# A nanobody against small nuclear ribonucleoprotein E

Our target was small nuclear ribonucleoprotein E: MLQSVLLLCFSLSAVLQNLIFRYLQNRSRIQVWLYEQVNMRIEGCIIGFDEYMNLVLDDAEEIHSKTKSRKQLGRIMLKGDNITLLQSVSN

The starting binder was this nanobody: EVQLVESGGGLVQAGGSLRLSCAASGFTIGSASTYWYRQAPGKEREWVAAITSGGKTFYADSVKGRFTISRDNSKNTVYLQMNSLKPEDTAVYYCNVLYPLSPNDIPDYWGQGTQVTVSS

Modelled complex:
Amino acid sequence: MLQSVLLLCFSLSAVLQNLIFRYLQNRSRIQVWLYEQVNMRIEGCIIGFDEYMNLVLDDAEEIHSKTKSRKQLGRIMLKGDNITLLQSVSN
Amino acid sequence: EVQLVESGGGLVQAGGSLRLSCAASGFTIGSASTYWYRQAPGKEREWVAAITSGGKTFYADSVKGRFTISRDNSKNTVYLQMNSLKPEDTAVYYCNVLYPLSPNDIPDYWGQGTQVTVSS
């Protein structure tokens, strides 16, 4: 199963669209890497998206890579132009 | 006040068609993505279809080719045209909108649901 997809911030391919739909449909928890944020990532469940790859995550957490500390963020929207990578946490 | 009202559900024979409506008030439905979900008794709610603010449409594999989501901005309404209905399509159908007010304030709105029953 494809676990990760590199996103281009101004376009969405059919492969990326299908992956996001599968995450939405399966209620998968994902990790999101952000542009210029190498020391942390966001984890949460996708509950919404649009054609610009803006994502709404529920039960979101900010995860610091080295300390492994987690900060609860609740429900957040991530701007698609800041997203570099999506990855499933479960399996 | 924001409100979503589904309508158009009912009892239909297998192979038949129904058109569901999700009428919005208190906001412009085309400004956000709209989602259709369904929930059968004893099962978890499942995603069915989506239409984005830009008008792109997406479907679950189980309904692709049979269901069509559309939007009429002049009526502030999203539709789900359901063709070739099967008994396994029996469920309460809900529309849902996520409306980001800010990156940290994203209220979601749900309609009350409309029952669809497909008899064999």

Numbering runs sequentially along each chain, without an antibody scheme. All structures, and every judgment of whether binding rose, fell or held, were computed rather than measured.

The site combined helix residues Gln17, Phe21, Leu24 and Gln25, strand residues Ile47 to Asp50, Val56, Ile76 and Met77, and loop residues Arg27, Glu51 and Arg75. The binder's framework Trp47 and CDR2 Phe58 lay against the helix, CDR1 hydrogen-bonded to the target's Phe49 backbone, and CDR2 reached Glu51. CDR3 covered the hydrophobic strand residues and Arg75.

Each variant was built on, and compared with, the best design so far, which I'll call the incumbent. Edits always refer to the binder.

## The helix and the strand patch

We began with F58W/I106T, which was predicted to be damaging. The binder's Phe58 had rested against target Gln17, Phe21 and Phe49, while Ile106 in CDR3 covered Val56, Arg75, Ile76 and Met77. The variant could not be placed reliably. A bulkier ring may have crowded the helix, or a smaller, polar threonine may have left the patch poorly covered.

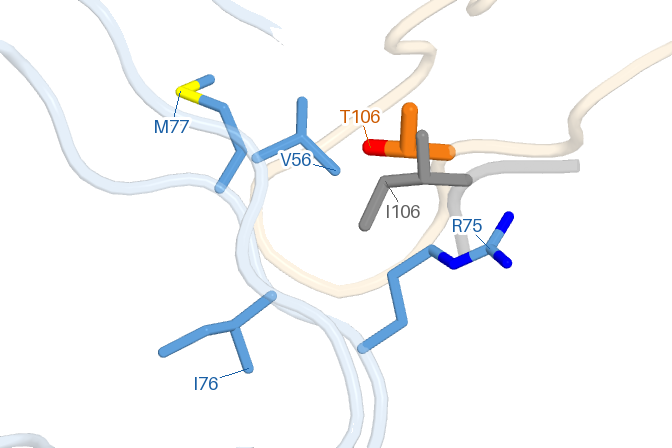
I106T beside Val56, Arg75, Ile76 and Met77, with the old side chain gray, the new one orange and the target's residues blue. Here and below, any dashes link polar atoms that lie close in one sampled model; the discussion ignores those that don't recur across predictions.

K56V, in CDR2, was predicted to be neutral. The lysine had only grazed target Gln17 and Glu51, and valine settled against Glu51. The positive charge apparently added little here, and the incumbent stayed.

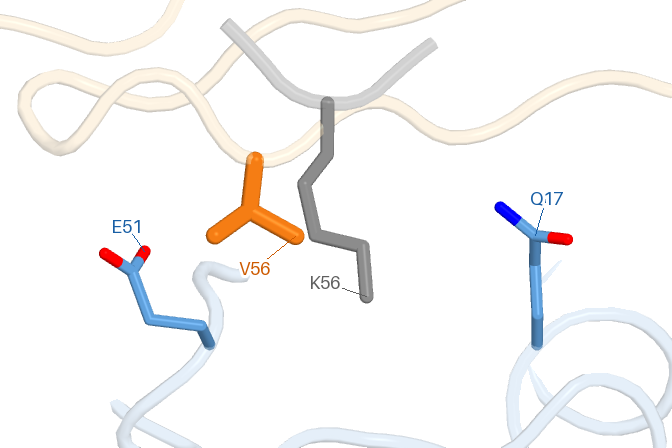
K56V with target Gln17 and Glu51.

P103W/D108S, both in CDR3, was predicted to stabilize the complex and became the incumbent. Tryptophan kept the backbone-to-backbone hydrogen bond that proline had made with target Met77, and added side-chain contact with Ile76. Serine gave up the aspartate's salt bridge to Arg75. Burying more hydrophobic surface plausibly outweighed that ion pair, although the edits were not tested separately.

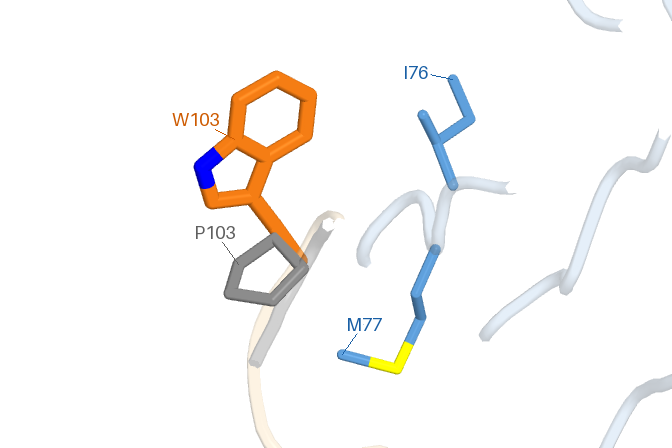
P103W with target Ile76 and Met77.

## Around Phe49 and Glu51

S33T/K56S/N104S was predicted to be tolerated, without displacing the incumbent. The binder's Ser33 in CDR1 had by then only brushed target Phe49 and Asp50, and threonine hydrogen-bonded to the Phe49 backbone. Serine at 56 lost the hydrogen bond that lysine made to Gln17 in this incumbent, while position 104 remained peripheral, near Arg75. Small gains and losses may have cancelled.

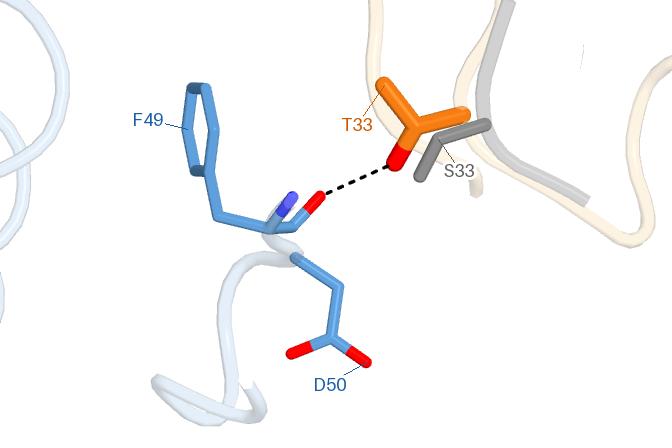
S33T with target Phe49 and Asp50.

With S33A/L98T/N104T, predicted affinity fell sharply, and no credible binding mode emerged. The binder's Ser33 and Asn104 had made only glancing contacts, but Leu98 in CDR3 had nestled against target Ile47 and Val56. Putting a shorter, polar side chain on that greasy surface was the likeliest cause, though it was not isolated.

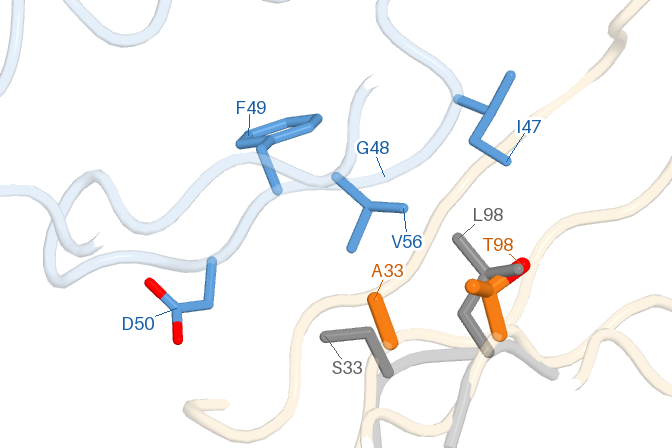
L98T and S33A with target Ile47, Gly48, Phe49, Asp50 and Val56.

S53G, in CDR2, left predicted affinity essentially unchanged and was not kept. Serine and glycine both merely skimmed target Glu51, and the binder's Lys56 now leaned on that glutamate. The serine side chain seemed dispensable.

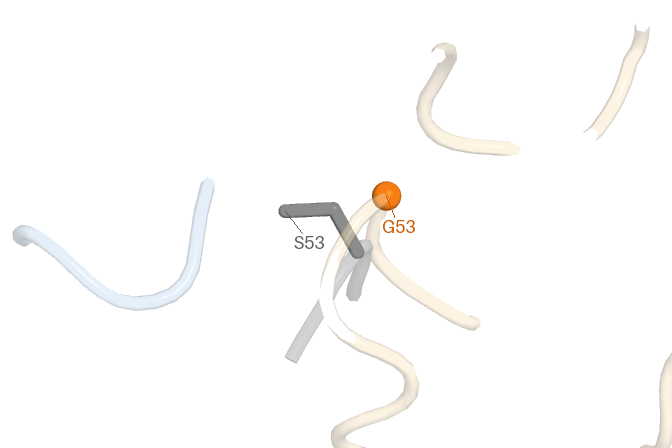
S53G, with no target residue close enough to be drawn.

Y35N/K56R/I106L was predicted to be severely deleterious, leaving the binder's position unresolved. Its Tyr35 in CDR1 had lain on target Gly48 and hydrogen-bonded to the Phe49 backbone, a reach asparagine would struggle to match. Lys56 had bonded to Gln17, and Ile106 had filled the patch around Val56 and Ile76, where leucine's different branching might fit less well. The blame could not be apportioned.

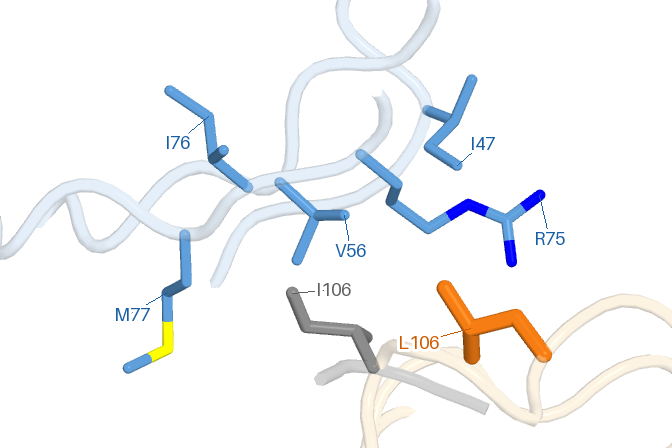
I106L, laid onto the earlier design's pose, with target Ile47, Val56, Arg75, Ile76 and Met77.

K56R/F58L/L98Y was predicted to destabilize the complex. Arginine kept the hydrogen bond to target Gln17 and added contact with Ala14. Leucine at 58 held on to Phe21 and Phe49 but lost Gln17, and tyrosine at 98 kept Ile47 but traded Val56 for Arg75. Poorer hydrophobic fit at either position could have outweighed the arginine's extra reach.

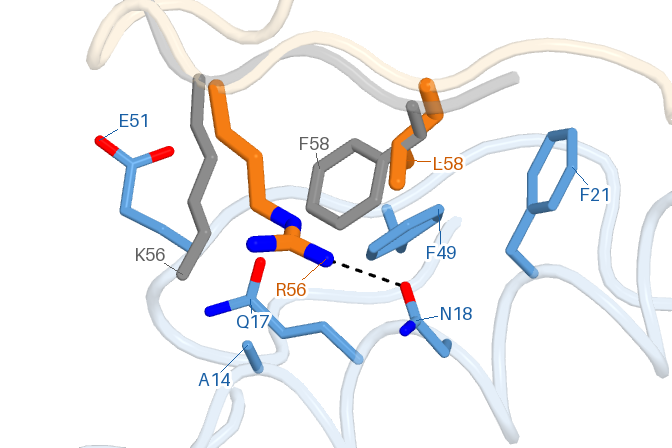
F58L and K56R with target Ala14, Gln17, Asn18, Phe21, Phe49 and Glu51.

## CDR3 against Val56, Ile76 and Met77

W103G was predicted to be highly damaging, and the complex lost any well-defined arrangement. The tryptophan had covered target Ile76 while its backbone bonded to Met77. Glycine could in principle make that bond, so I would suspect the missing side chain and a floppier loop.

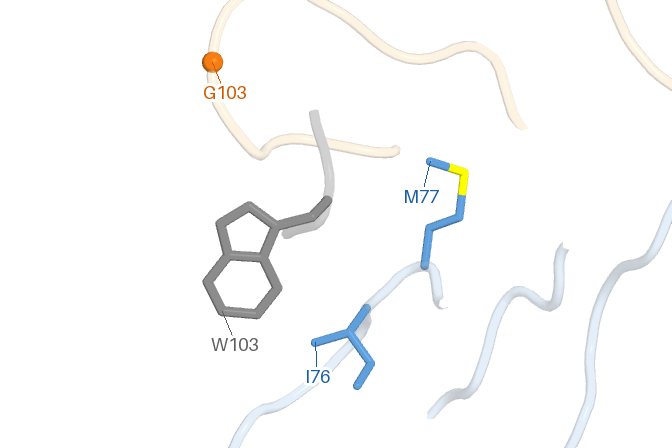
W103G, laid onto the earlier design's pose, with target Ile76 and Met77.

For P100G, too, predicted affinity dropped steeply. The binder's proline had sat against target Met77, and the glycine variant found no dependable placement. Glycine removes nonpolar surface and frees the backbone, and either effect could have unsettled CDR3.

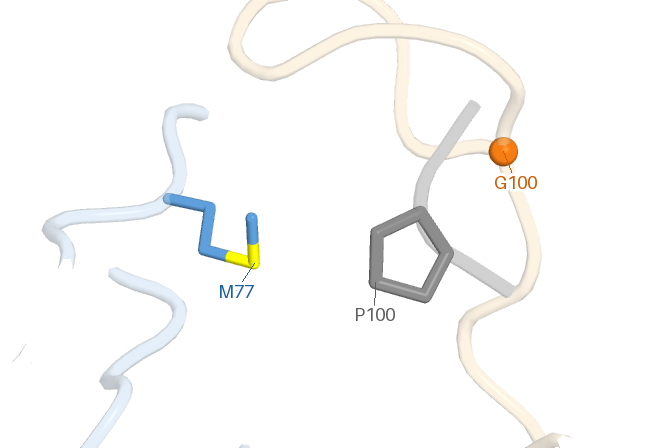
P100G with target Met77.

Y59L/P100W/N104W was predicted to destabilize the complex greatly, again without a trustworthy model. The binder's Tyr59 in CDR2 had been at the fringe of target Phe21, and Asn104 at the fringe of Arg75 and Ile76, whereas Pro100 directly contacted Met77. The added tryptophans may have overfilled the space around CDR3, but none of these edits was tested alone.

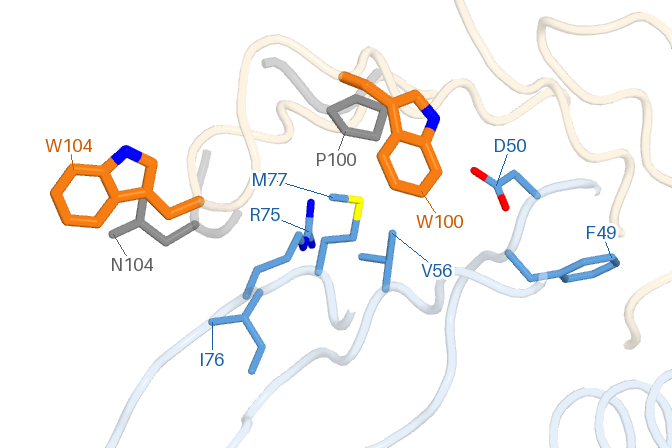
P100W and N104W with target Phe49, Asp50, Val56, Arg75, Ile76 and Met77.

P100I was predicted to be advantageous and was carried forward. Where proline had met target Met77, isoleucine met Val56. A medium-sized, branched hydrophobe probably filled this space better than proline, while limiting backbone freedom more than glycine. Elsewhere, the binder's Lys56 came to rest on Glu51, its Gly54 lost a backbone hydrogen bond to that residue, and its Arg45 approached the like-charged Arg27.

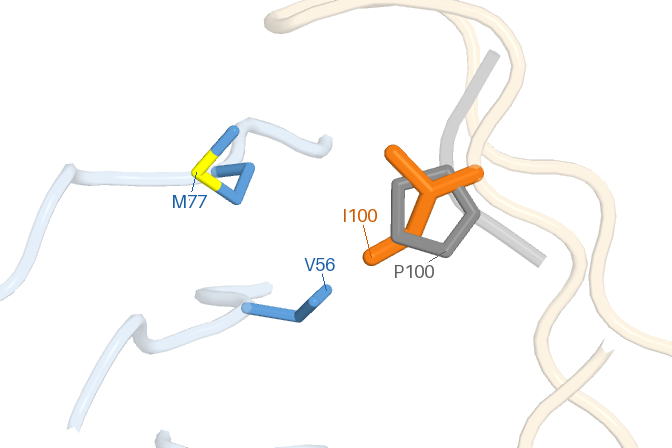
P100I with target Val56 and Met77.

A32I/W103P/S108D was predicted to be deleterious. Position 32 in CDR1 had no steady target contact with either residue, and the other edits undid the earlier CDR3 pair. Proline kept the Met77 backbone bond but lost Ile76, while aspartate restored the Arg75 salt bridge. The binder's Glu44, Gly54 and Lys56 gained polar links to Arg27, Glu51 and Gln17, respectively, although its Trp47 lost a backbone bond to Gln25. Again, covering Ile76 seemed worth more than added polar contacts.

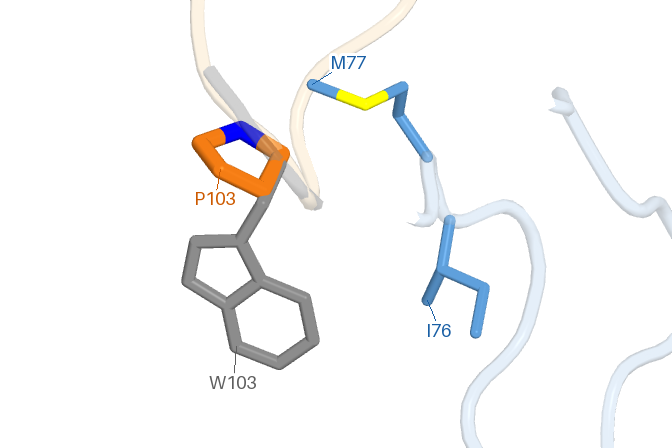
W103P with target Ile76 and Met77.

L98W was predicted to be very damaging, with no convincing docked structure. This single edit replaced the leucine seated against target Ile47 and Val56. Tryptophan is also hydrophobic, so the problem was probably size and shape, consistent with the earlier loss of Val56 contact by tyrosine.

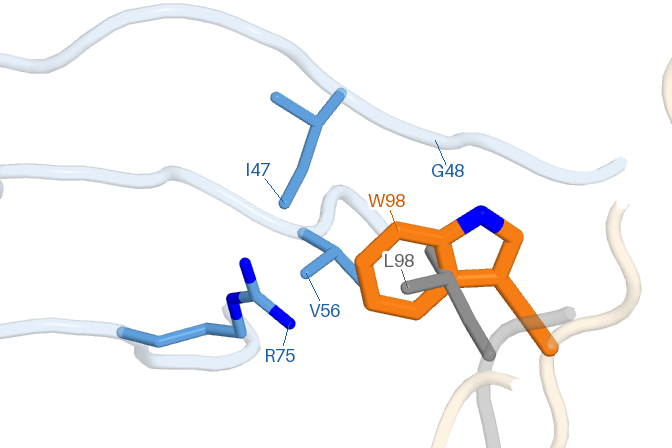
L98W with target Ile47, Gly48, Val56 and Arg75.

## CDR2 and the Glu51 loop

With K56L, predicted affinity fell. Leucine lay against target Glu51 just as lysine had, while the binder's Trp47 lost its backbone hydrogen bond to Gln25. Losing the charge was an unconvincing explanation, since valine had been tolerated in an earlier background. The local contacts did not account for this result.

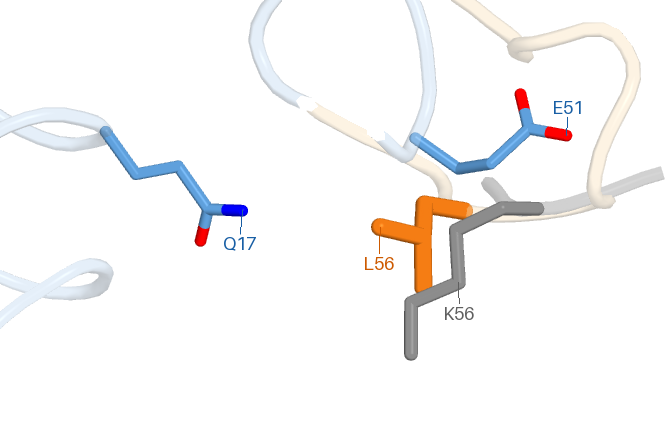
K56L with target Gln17 and Glu51.

K56Y was predicted to be beneficial and became the incumbent. Tyrosine also rested on target Glu51, and the binder's framework Glu44 gained a salt bridge to Arg27. A broad ring with a polar tip may suit this edge of the site, though the contacts did not clearly explain why it beat lysine.

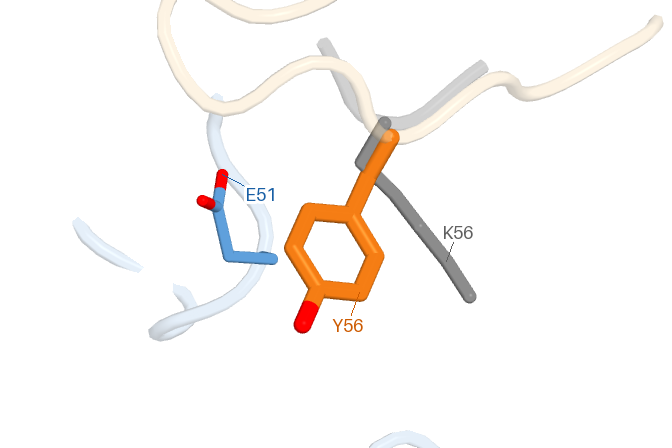
K56Y with target Glu51.

Predicted affinity rose with S53R/T57P/Y99R, and all three edits were kept. None of these positions, in CDR2 and CDR3, contacted the target steadily before or after, and the binder's Ile100 actually lost contact with target Val56. Proline might have stiffened CDR2, or the arginines might have complemented acidic Asp50 and Glu51 at a distance, but the contacts offered no explanation.

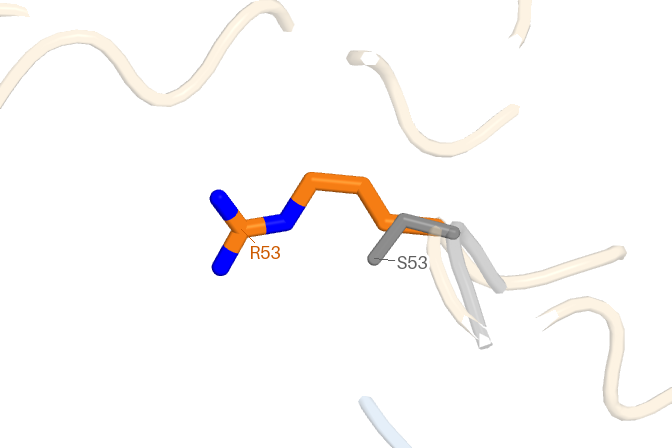
S53R, with no target residue close enough to be drawn.

Y56R was predicted to be neutral, so tyrosine stayed. Arginine likewise lay along target Glu51, without a salt bridge, and the binder's Thr52 also moved against that glutamate. Both side chains are long, with flat, polar ends, which may have made them interchangeable here.

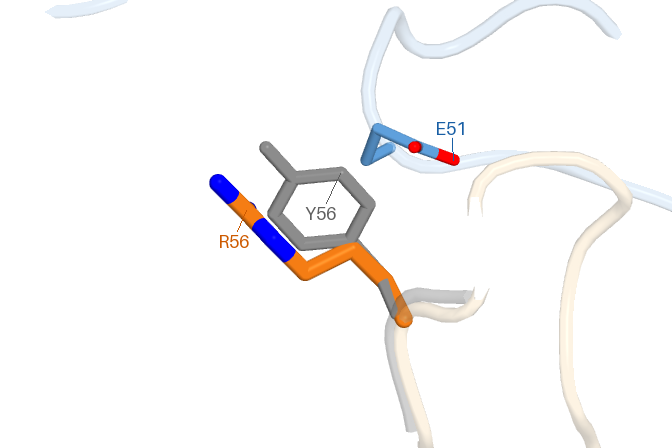
Y56R with target Glu51.

## The Ile47 to Phe49 strand

Y35F/Y59N/L98K was predicted to be strongly deleterious, and the binder could not be positioned with any certainty. Its Tyr35 had covered target Gly48 and Phe49, and phenylalanine lacked the hydroxyl for bonding to the Phe49 backbone. Lysine put a charge where Leu98 had met Ile47 and Val56, while Tyr59 had scarcely reached Phe21. The changes at 35 and 98 were both plausible culprits.

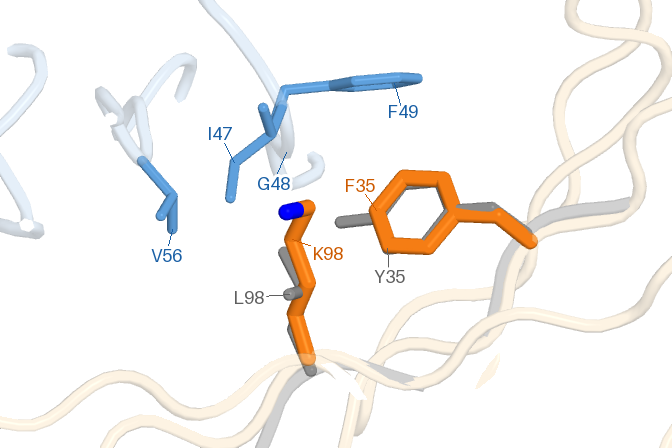
Y35F and L98K, laid onto the earlier design's pose, with target Ile47, Gly48, Phe49 and Val56.

## The interface as a whole

The best design carried S53R/K56Y/T57P/Y99R/P100I/P103W/D108S: EVQLVESGGGLVQAGGSLRLSCAASGFTIGSASTYWYRQAPGKEREWVAAITRGGYPFYADSVKGRFTISRDNSKNTVYLQMNSLKPEDTAVYYCNVLRILSWNDIPSYWGQGTQVTVSS

It was predicted to bind far better than the start, with moderate confidence in the modelled interface.

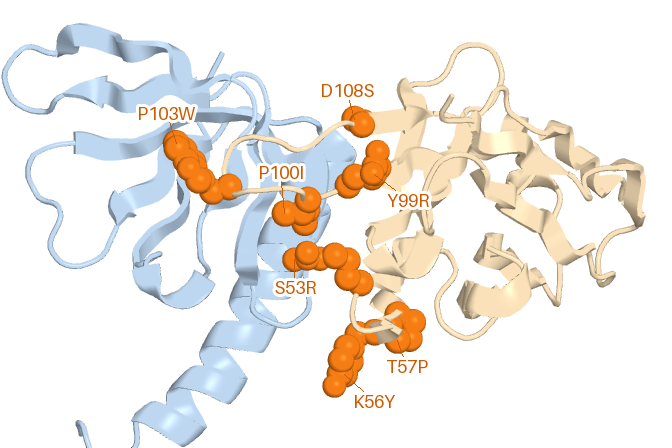
The whole final complex, with the target pale blue, the binder pale orange and side chains that differ from the start as orange spheres.

The predictions favored, above all, a well-fitted hydrophobic CDR3. That meant leucine at binder position 98 against target Ile47 and Val56, isoleucine at 100, which ended up against Met77, and tryptophan at 103, covering Ile76 while its backbone bonded to Met77. Ile106 spanned the same patch and bonded to Arg75 through its backbone.

Beside that patch, the favored design retained Tyr35 for the target's Phe49 backbone, and the aromatic Trp47 and Phe58 against Phe21 and Phe49. Support for Tyr35, Phe58 and Ile106 came only from combined edits, and Trp47 was never varied. At Glu51, the models kept Thr52 as a hydrogen-bond partner and favored tyrosine or arginine at 56. The binder's Glu44 paired with Arg27, but the salt bridge to Arg75 appeared expendable.

The predictions argued against glycine at 100 or 103, tryptophan at 98 and leucine at 56. Less directly, they disfavored polar or charged residues at 98 and tryptophan at 100. What they favored was nonpolar side chains of the right size on the target's strands, with its backbone hydrogen bonds preserved.